Engineer: How does a small helical binder cover a surface that mixes exposed aromatic rings and prolines with charged side chains and open backbone groups? That is the problem posed by this site on a bacterial RES domain-containing protein.

The target sequence is MQVYRVAARPFADDLSGEGARLYGGRWNPQGLPVLYTAESLPLAILETLVNIPPDFLGSPLFCRVTLSIPDDTRFAIVSPDELPADWQAYPPPVELTEIGKRWLTQKETVGLKVPSTVAGGEGWNLLFNPRHPEFDQIKLETAAPFVFDARLLRRQQESVI

The starting minibinder is QEEDEEEFEEFREVMKKLFKILLDFFEKNNLSDEEKRLFLRLFEYLVSKQYYQLKENLKRRRQ

Here is the predicted structure of the unmutated complex.
Amino acid sequence: MQVYRVAARPFADDLSGEGARLYGGRWNPQGLPVLYTAESLPLAILETLVNIPPDFLGSPLFCRVTLSIPDDTRFAIVSPDELPADWQAYPPPVELTEIGKRWLTQKETVGLKVPSTVAGGEGWNLLFNPRHPEFDQIKLETAAPFVFDARLLRRQQESVI
Amino acid sequence: QEEDEEEFEEFREVMKKLFKILLDFFEKNNLSDEEKRLFLRLFEYLVSKQYYQLKENLKRRRQ
């Protein structure tokens, strides 16, 4: 199966999860590495759009990254029903990092499926534990530069919402 | 407090490594000066965001 990232071009082949380890993420505390991916390329693109200032979107500063994993890869699953009411907030509630910490330290599965905040909980982010023995089965398939659709930039310039 | 300094020191060391990767990328890809400036601005933005994230997470540990 395939999973997707959008990453700055100089770092597009880095699968280490070191960024998440250094400063923490929505689902991991500082100190534990995690590779964050999306189930689809459009979802990965949306996640970049909400996190990166529009000034950077008009030039090919990013790669679309496609990773492959075995079809029989095991995942733990976090249901939105299990989450606090404010799970989509920024900054995220600390309970999310506690869920991720338990998964990372227990090492029962290489993957964790979590709901994505950018699509109202409909889409999945697929997190991978770099310290799990099965992590080596994740392969970089492609890393290709791209530019965001020009209509995304025009809409931001013409709208005040 | 001294624990926080070790984490900031590690953060700085990793950022130096990432900056060397960025410079190597410039050499390998034959970029124009304008393209290099855009990548440098993006790198500075990302470092600043990550630094702020680290600061906030360390404060939360003190709570």

Analyst: The structures are computed, so every binding effect is a prediction rather than a measurement. The binder's first helix lies against target Arg9, Pro10, Phe11, Arg21 and Leu22. Its second shares part of that surface and reaches target Tyr23, Asn51, Phe56 and Leu61.

Engineer: What do binder mutations E7D and Y45V do to binding?

Analyst: Greatly reduced binding is predicted. Asp7 gains a hydrogen bond to target Gln30. Val45 still meets target Pro53 and Phe56, but loses the tyrosine's hydrogen bond to the target's Asn51 backbone.

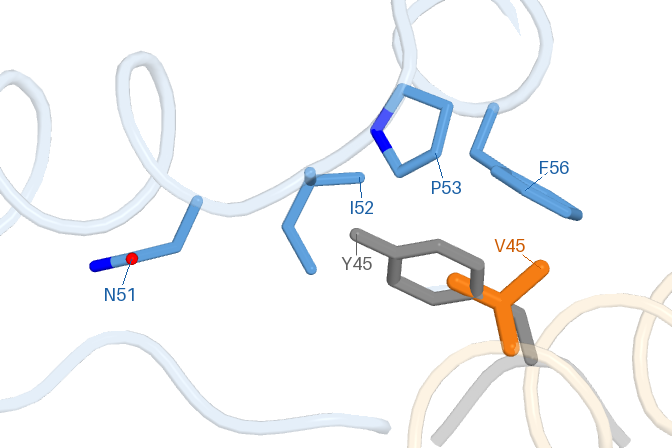
Y45V beside target Asn51, Pro53 and Phe56, with the old side chain gray, the new one orange and target residues blue. In every panel, a dashed line is a polar contact in that particular model; a bond that most other predictions lack is treated as absent in the text.

Engineer: How does L38Y with L42W compare with the incumbent, still the starting design?

Analyst: Likely severely impaired. Both leucines touch target Leu61, and Leu42 also meets target Phe56 and Phe62. The variant cannot be placed reliably, so crowding by the larger rings is only an inference.

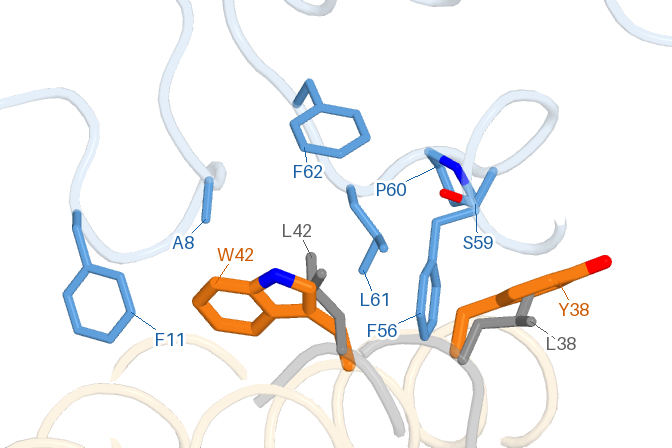
L42W and L38Y near target Phe56, Leu61 and Phe62.

Engineer: Is L18V with R41N worth making?

Analyst: Probably not; binding is predicted to fall. Val18 keeps the leucine's contact with target Phe11, but Asn41 only grazes target Phe56, where arginine rests against the ring. Shorter side chains may cover these aromatics less well.

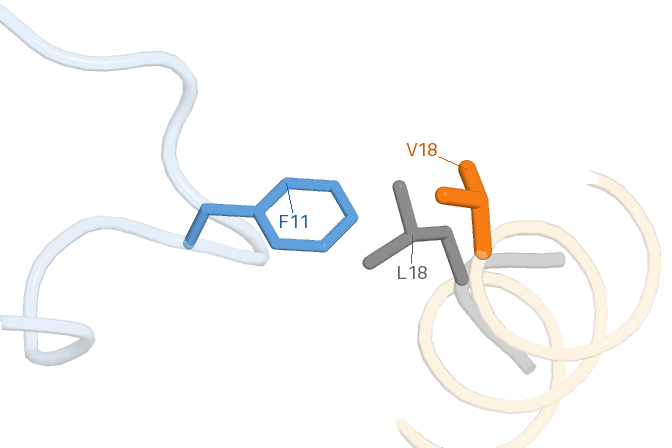
L18V beside target Phe11.

Engineer: Does F39D with F43W compromise binding?

Analyst: Yes, heavily, in the prediction. Asp39 exchanges packing against target Arg9, Pro10 and Leu61 for a salt bridge to that arginine, while Trp43 stays on target Phe11. The charge pair seems a poor substitute for nonpolar coverage, though tryptophan may share the blame.

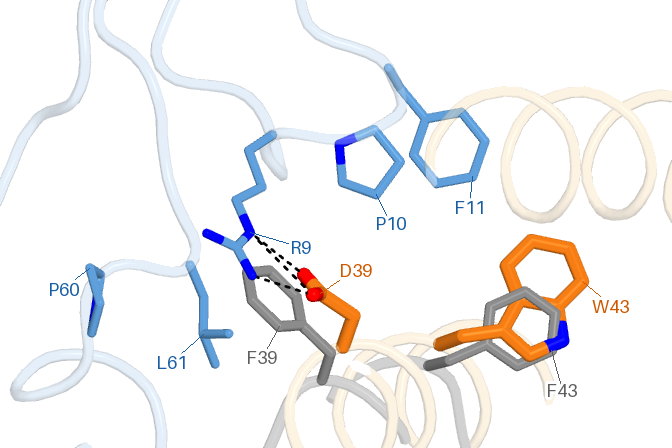
F39D and F43W near target Arg9, Pro10, Phe11 and Leu61.

Engineer: Is F39T with N57S a gain, a loss or neutral?

Analyst: A large predicted loss. The mutations remove the Phe39 ring and shorten Asn57, which hydrogen-bonds to the backbone of target Tyr23. No dependable bound arrangement emerges, so the new contacts are unknown.

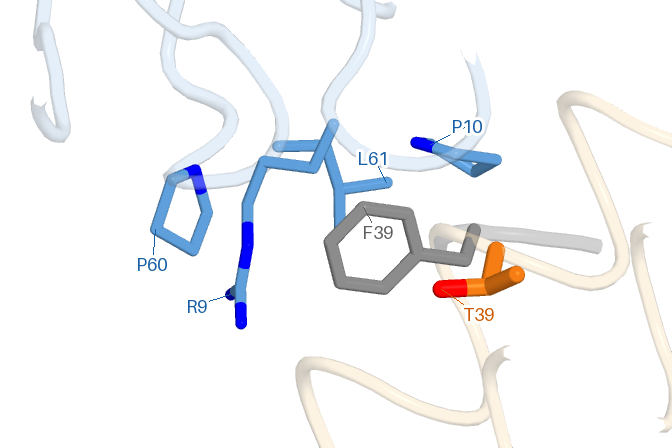
F39T near target Arg9, Pro10 and Leu61.

Engineer: Summarise the consequence of Y45L with L46F.

Analyst: Much weaker modelled binding. Leu45 keeps target Phe56 but gives up target Asn51 and Pro53. Position 46 goes from brushing target Ile52 to packing against target Tyr23, while binder Gln50 and Gln53 lose interactions with that tyrosine. The new ring may displace them.

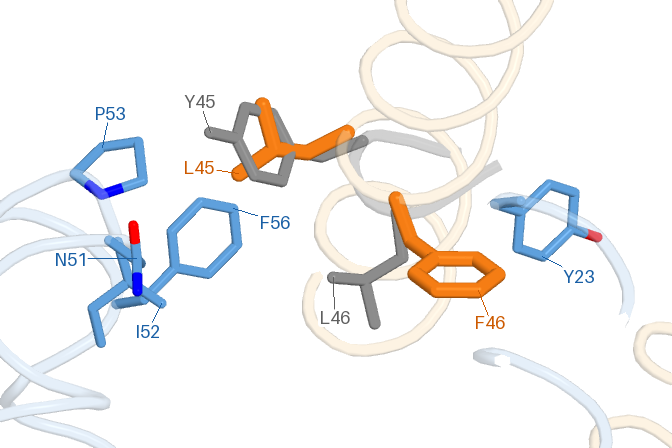
Y45L and L46F near target Tyr23, Asn51, Pro53 and Phe56.

Engineer: What is expected from L42V with R60L?

Analyst: Binding is likely far poorer than the incumbent's. Leu42 sits among nonpolar target residues, and Arg60 lies against target Val94. Valine may lack leucine's reach, but the variant's placement is too uncertain to tell.

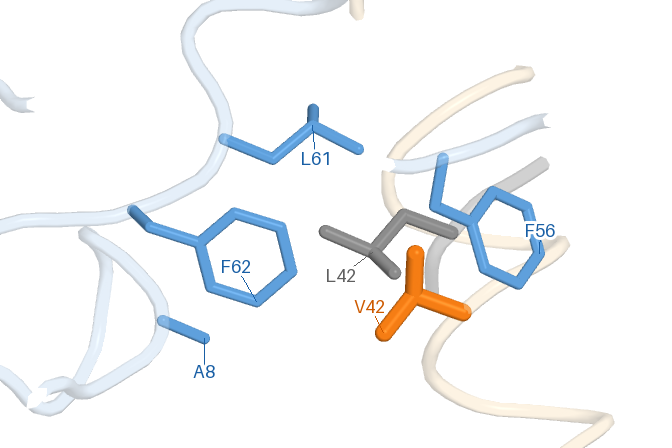
L42V near target Phe56, Leu61 and Phe62.

Engineer: Would E10W with N57K be worthwhile?

Analyst: Probably not; a drop in binding is predicted. Trp10 spreads over target Arg21, Leu22, Gln30 and Gly31, but sacrifices the glutamate's salt bridge to that arginine. Lys57 loses the backbone hydrogen bond to target Tyr23, and bonds to the target's Asn51 backbone also disappear. Extra packing apparently cannot repay these polar losses.

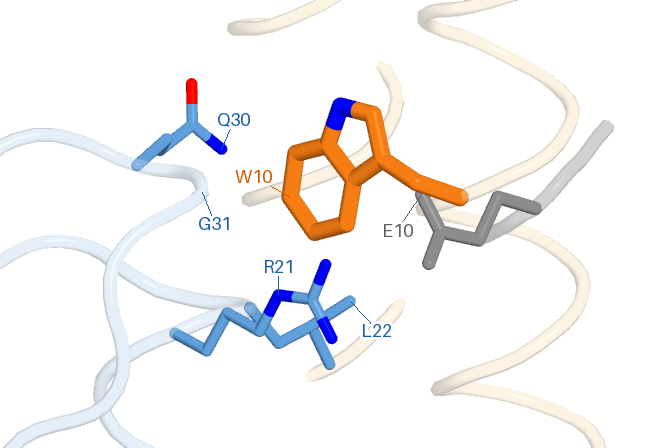
E10W near target Arg21, Leu22, Gln30 and Gly31.

Engineer: Does L42K with R60Y weaken binding?

Analyst: Yes, sharply, by prediction. No trustworthy pose shows what replaces the old packing. Putting a lysine charge among target Phe56, Leu61 and Phe62 is plausibly costly, although the change beside target Val94 may also matter.

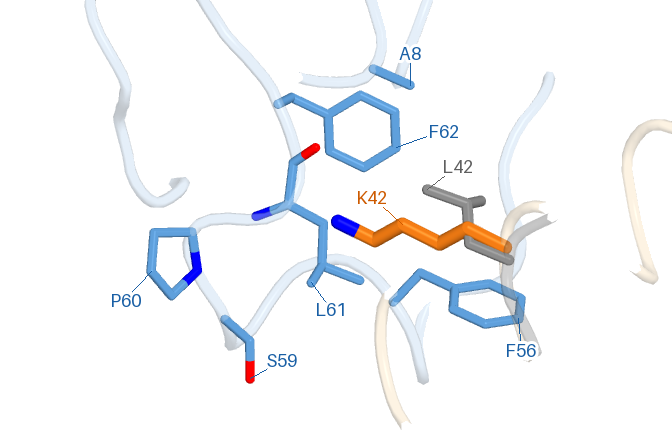
L42K laid onto the earlier design's pose, near target Phe56, Leu61 and Phe62.

Engineer: How would you label V14W with F25W?

Analyst: A predicted gain, and this variant becomes the incumbent. In the first helix, Trp14 keeps valine's contact with target Leu22 and extends to target Glu18. Trp25 covers target Arg9 and Pro10, as phenylalanine does. Broader rings probably bury more surface, but neither can be credited alone.

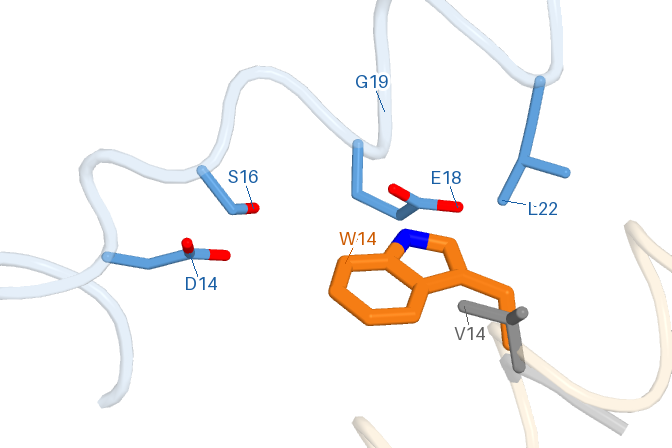
V14W near target Glu18, Gly19 and Leu22.

Engineer: On that background, what follows from F43M with Y45Q?

Analyst: Strongly reduced binding is expected. Met43 still touches target Phe11. Gln45 stays against target Pro53 and Phe56 without the bond to target Asn51. Flexible chains may fit these surfaces less snugly than flat rings.

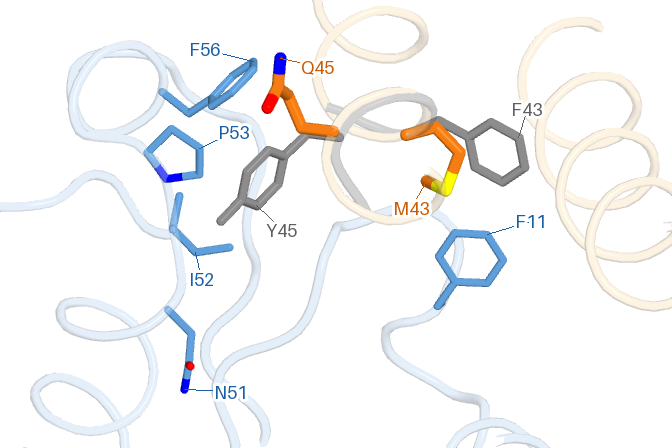
Y45Q and F43M near target Phe11, Asn51, Pro53 and Phe56.

Engineer: Where does K17R with K49Q stand against the incumbent?

Analyst: Likely comparable, and it is not kept. Neither residue at position 17 engages the target consistently. Gln49 drops the lysine's hydrogen bonds to target Asn51, suggesting that they contribute little, perhaps because water competes for them.

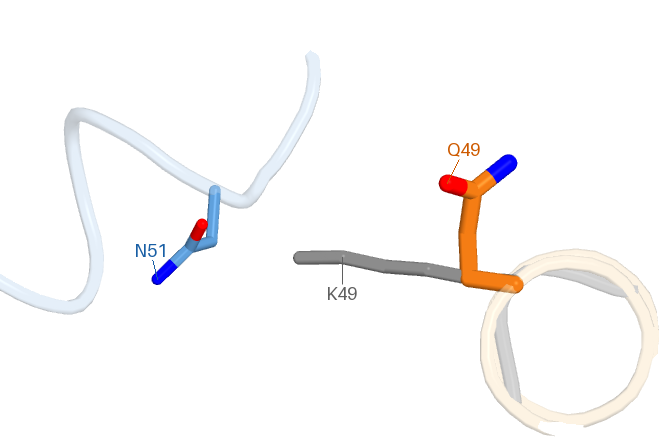
K49Q beside target Asn51.

Engineer: Is there a case for E10D with F39S?

Analyst: Probably not; predicted binding falls steeply. Asp10 preserves the salt bridge to target Arg21 but leaves target Leu22. Ser39 hydrogen-bonds to target Ser59 and retains target Leu61, yet no longer covers target Arg9 and Pro10. Again, a polar contact seems unable to replace the ring.

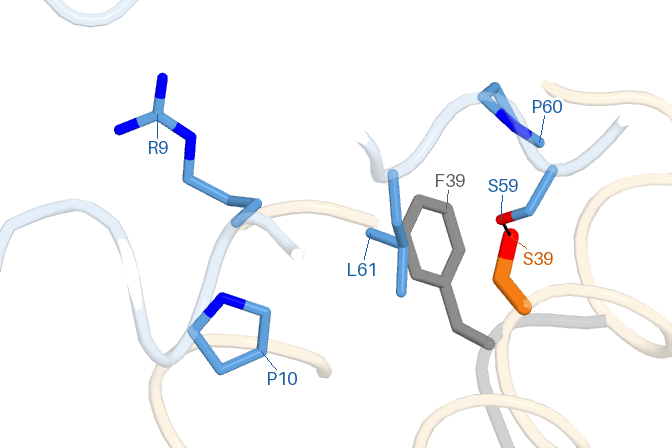
F39S near target Arg9, Pro10, Ser59 and Leu61.

Engineer: Is binding compromised by L42Y with F43I?

Analyst: Yes, the computed penalty is large. Tyr42 adds target Ala8 to the leucine's partners, and Ile43 remains on target Phe11. Binder Lys49 loses its bonds to target Asn51, but that is tolerated with K49Q, so the contacts do not readily explain this result.

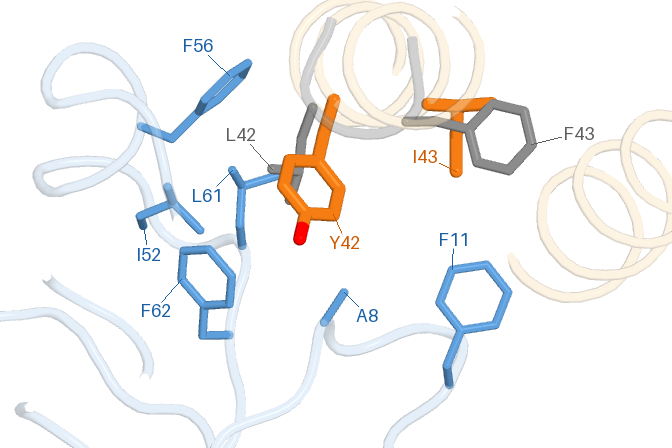
L42Y and F43I near target Ala8, Phe11, Phe56 and Phe62.

Engineer: Gain, loss or neutral for L18Q with I21K?

Analyst: Gain, as modelled, and both join the tryptophans in the incumbent. Gln18 and Lys21 touch target Phe11, like their predecessors, while binder Trp14 picks up target Gly19 and Tyr23. Some contacts elsewhere lapse, including those of binder Leu58 and Arg61 with target Gln30. Perhaps the new side chains pack through their carbon stems and leave their polar tips in water.

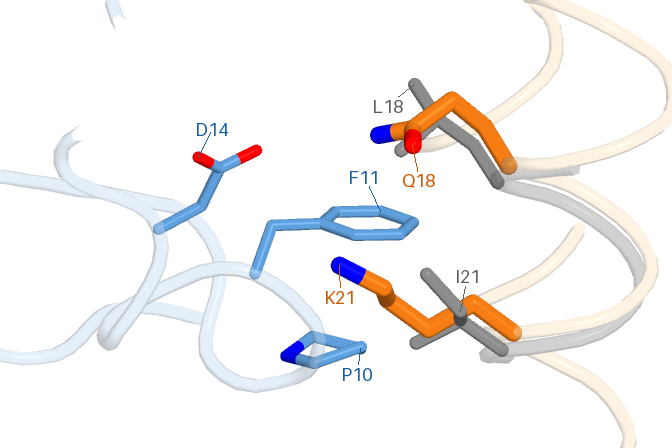
I21K and L18Q near target Pro10, Phe11 and Asp14.

Engineer: What is the effect of N57S with R60Q?

Analyst: Essentially unaltered predicted binding, so the incumbent stays. Ser57 preserves the hydrogen bond to the target's Tyr23 backbone. Gln60 preserves the one to its Pro92 backbone and also touches target Val94. These backbone groups appear to accept different polar partners.

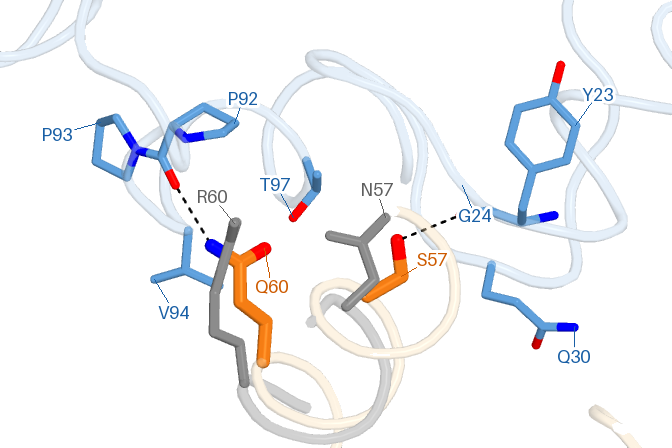
R60Q and N57S near target Tyr23, Pro92 and Val94.

Engineer: Report the expected outcome of Y45F with N57S.

Analyst: Likely on a par with the incumbent, which remains. Ser57 again holds the target's Tyr23 backbone. Phe45 loses the bond to target Asn51 but lies against target Ile52, Pro53 and Phe56. Set beside the valine, leucine and glutamine variants, this suggests that the ring matters more than its hydroxyl.

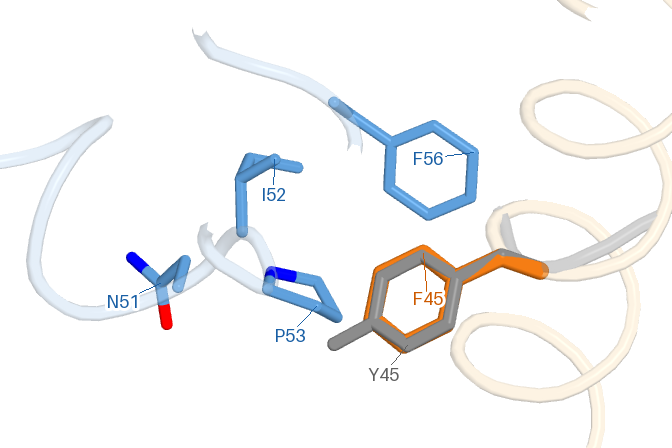
Y45F near target Asn51, Ile52, Pro53 and Phe56.

Engineer: Does F11Y with Q53M cost any binding?

Analyst: No, it is predicted to roughly match the incumbent, and is not adopted. Binder Tyr11 settles against target Tyr23, which the phenylalanine only brushes. Met53 keeps contact with that same ring but loses glutamine's hydrogen bond to the backbone of target Gly24. The effects may be small or may cancel.

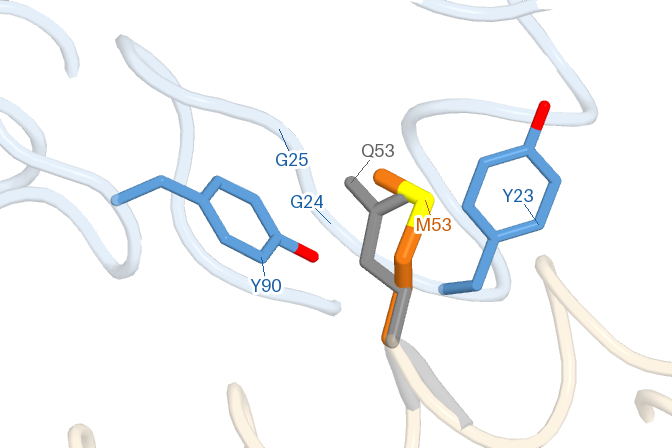
Q53M near target Tyr23 and Gly24.

Engineer: Which design comes out best overall?

Analyst: The one carrying V14W, L18Q, I21K and F25W. It is predicted to bind better than the start, and its interface is modelled with confidence.

Its sequence is QEEDEEEFEEFREWMKKQFKKLLDWFEKNNLSDEEKRLFLRLFEYLVSKQYYQLKENLKRRRQ

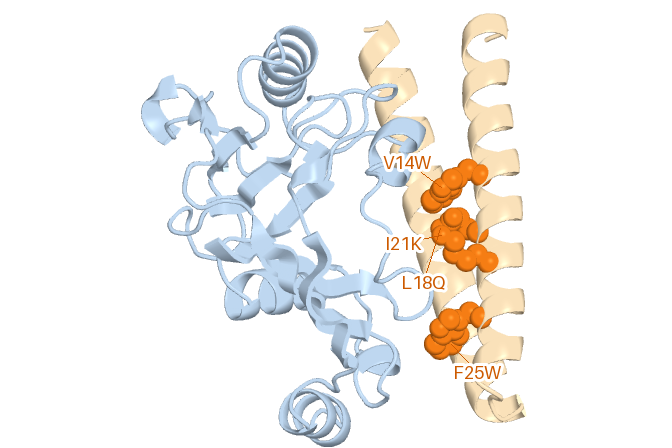
The final complex, with the target pale blue, the binder pale orange and side chains that differ from the start as orange spheres.

Engineer: So what does this target want from a binder?

Analyst: The mutations come in pairs, so individual preferences are inferred. The predictions favor a nonpolar core on the binder's second helix: Phe39 across target Arg9, Pro10 and Leu61; Leu42 among target Phe56, Leu61 and Phe62; Phe43 on target Phe11; and tyrosine or phenylalanine at 45 over target Pro53 and Phe56.

On the first helix, they favor tryptophans at 14 and 25, Gln18 with Lys21 beside target Phe11, and keeping Glu10 paired with target Arg21. Binder positions 49, 53, 57 and 60 tolerate some change, with 57 best left able to hydrogen-bond to the target's backbone. The predictions argue against small polar residues at 39, resizing or charging Leu42, replacing Phe43, and removing the ring at 45, even when the variant offers new contacts.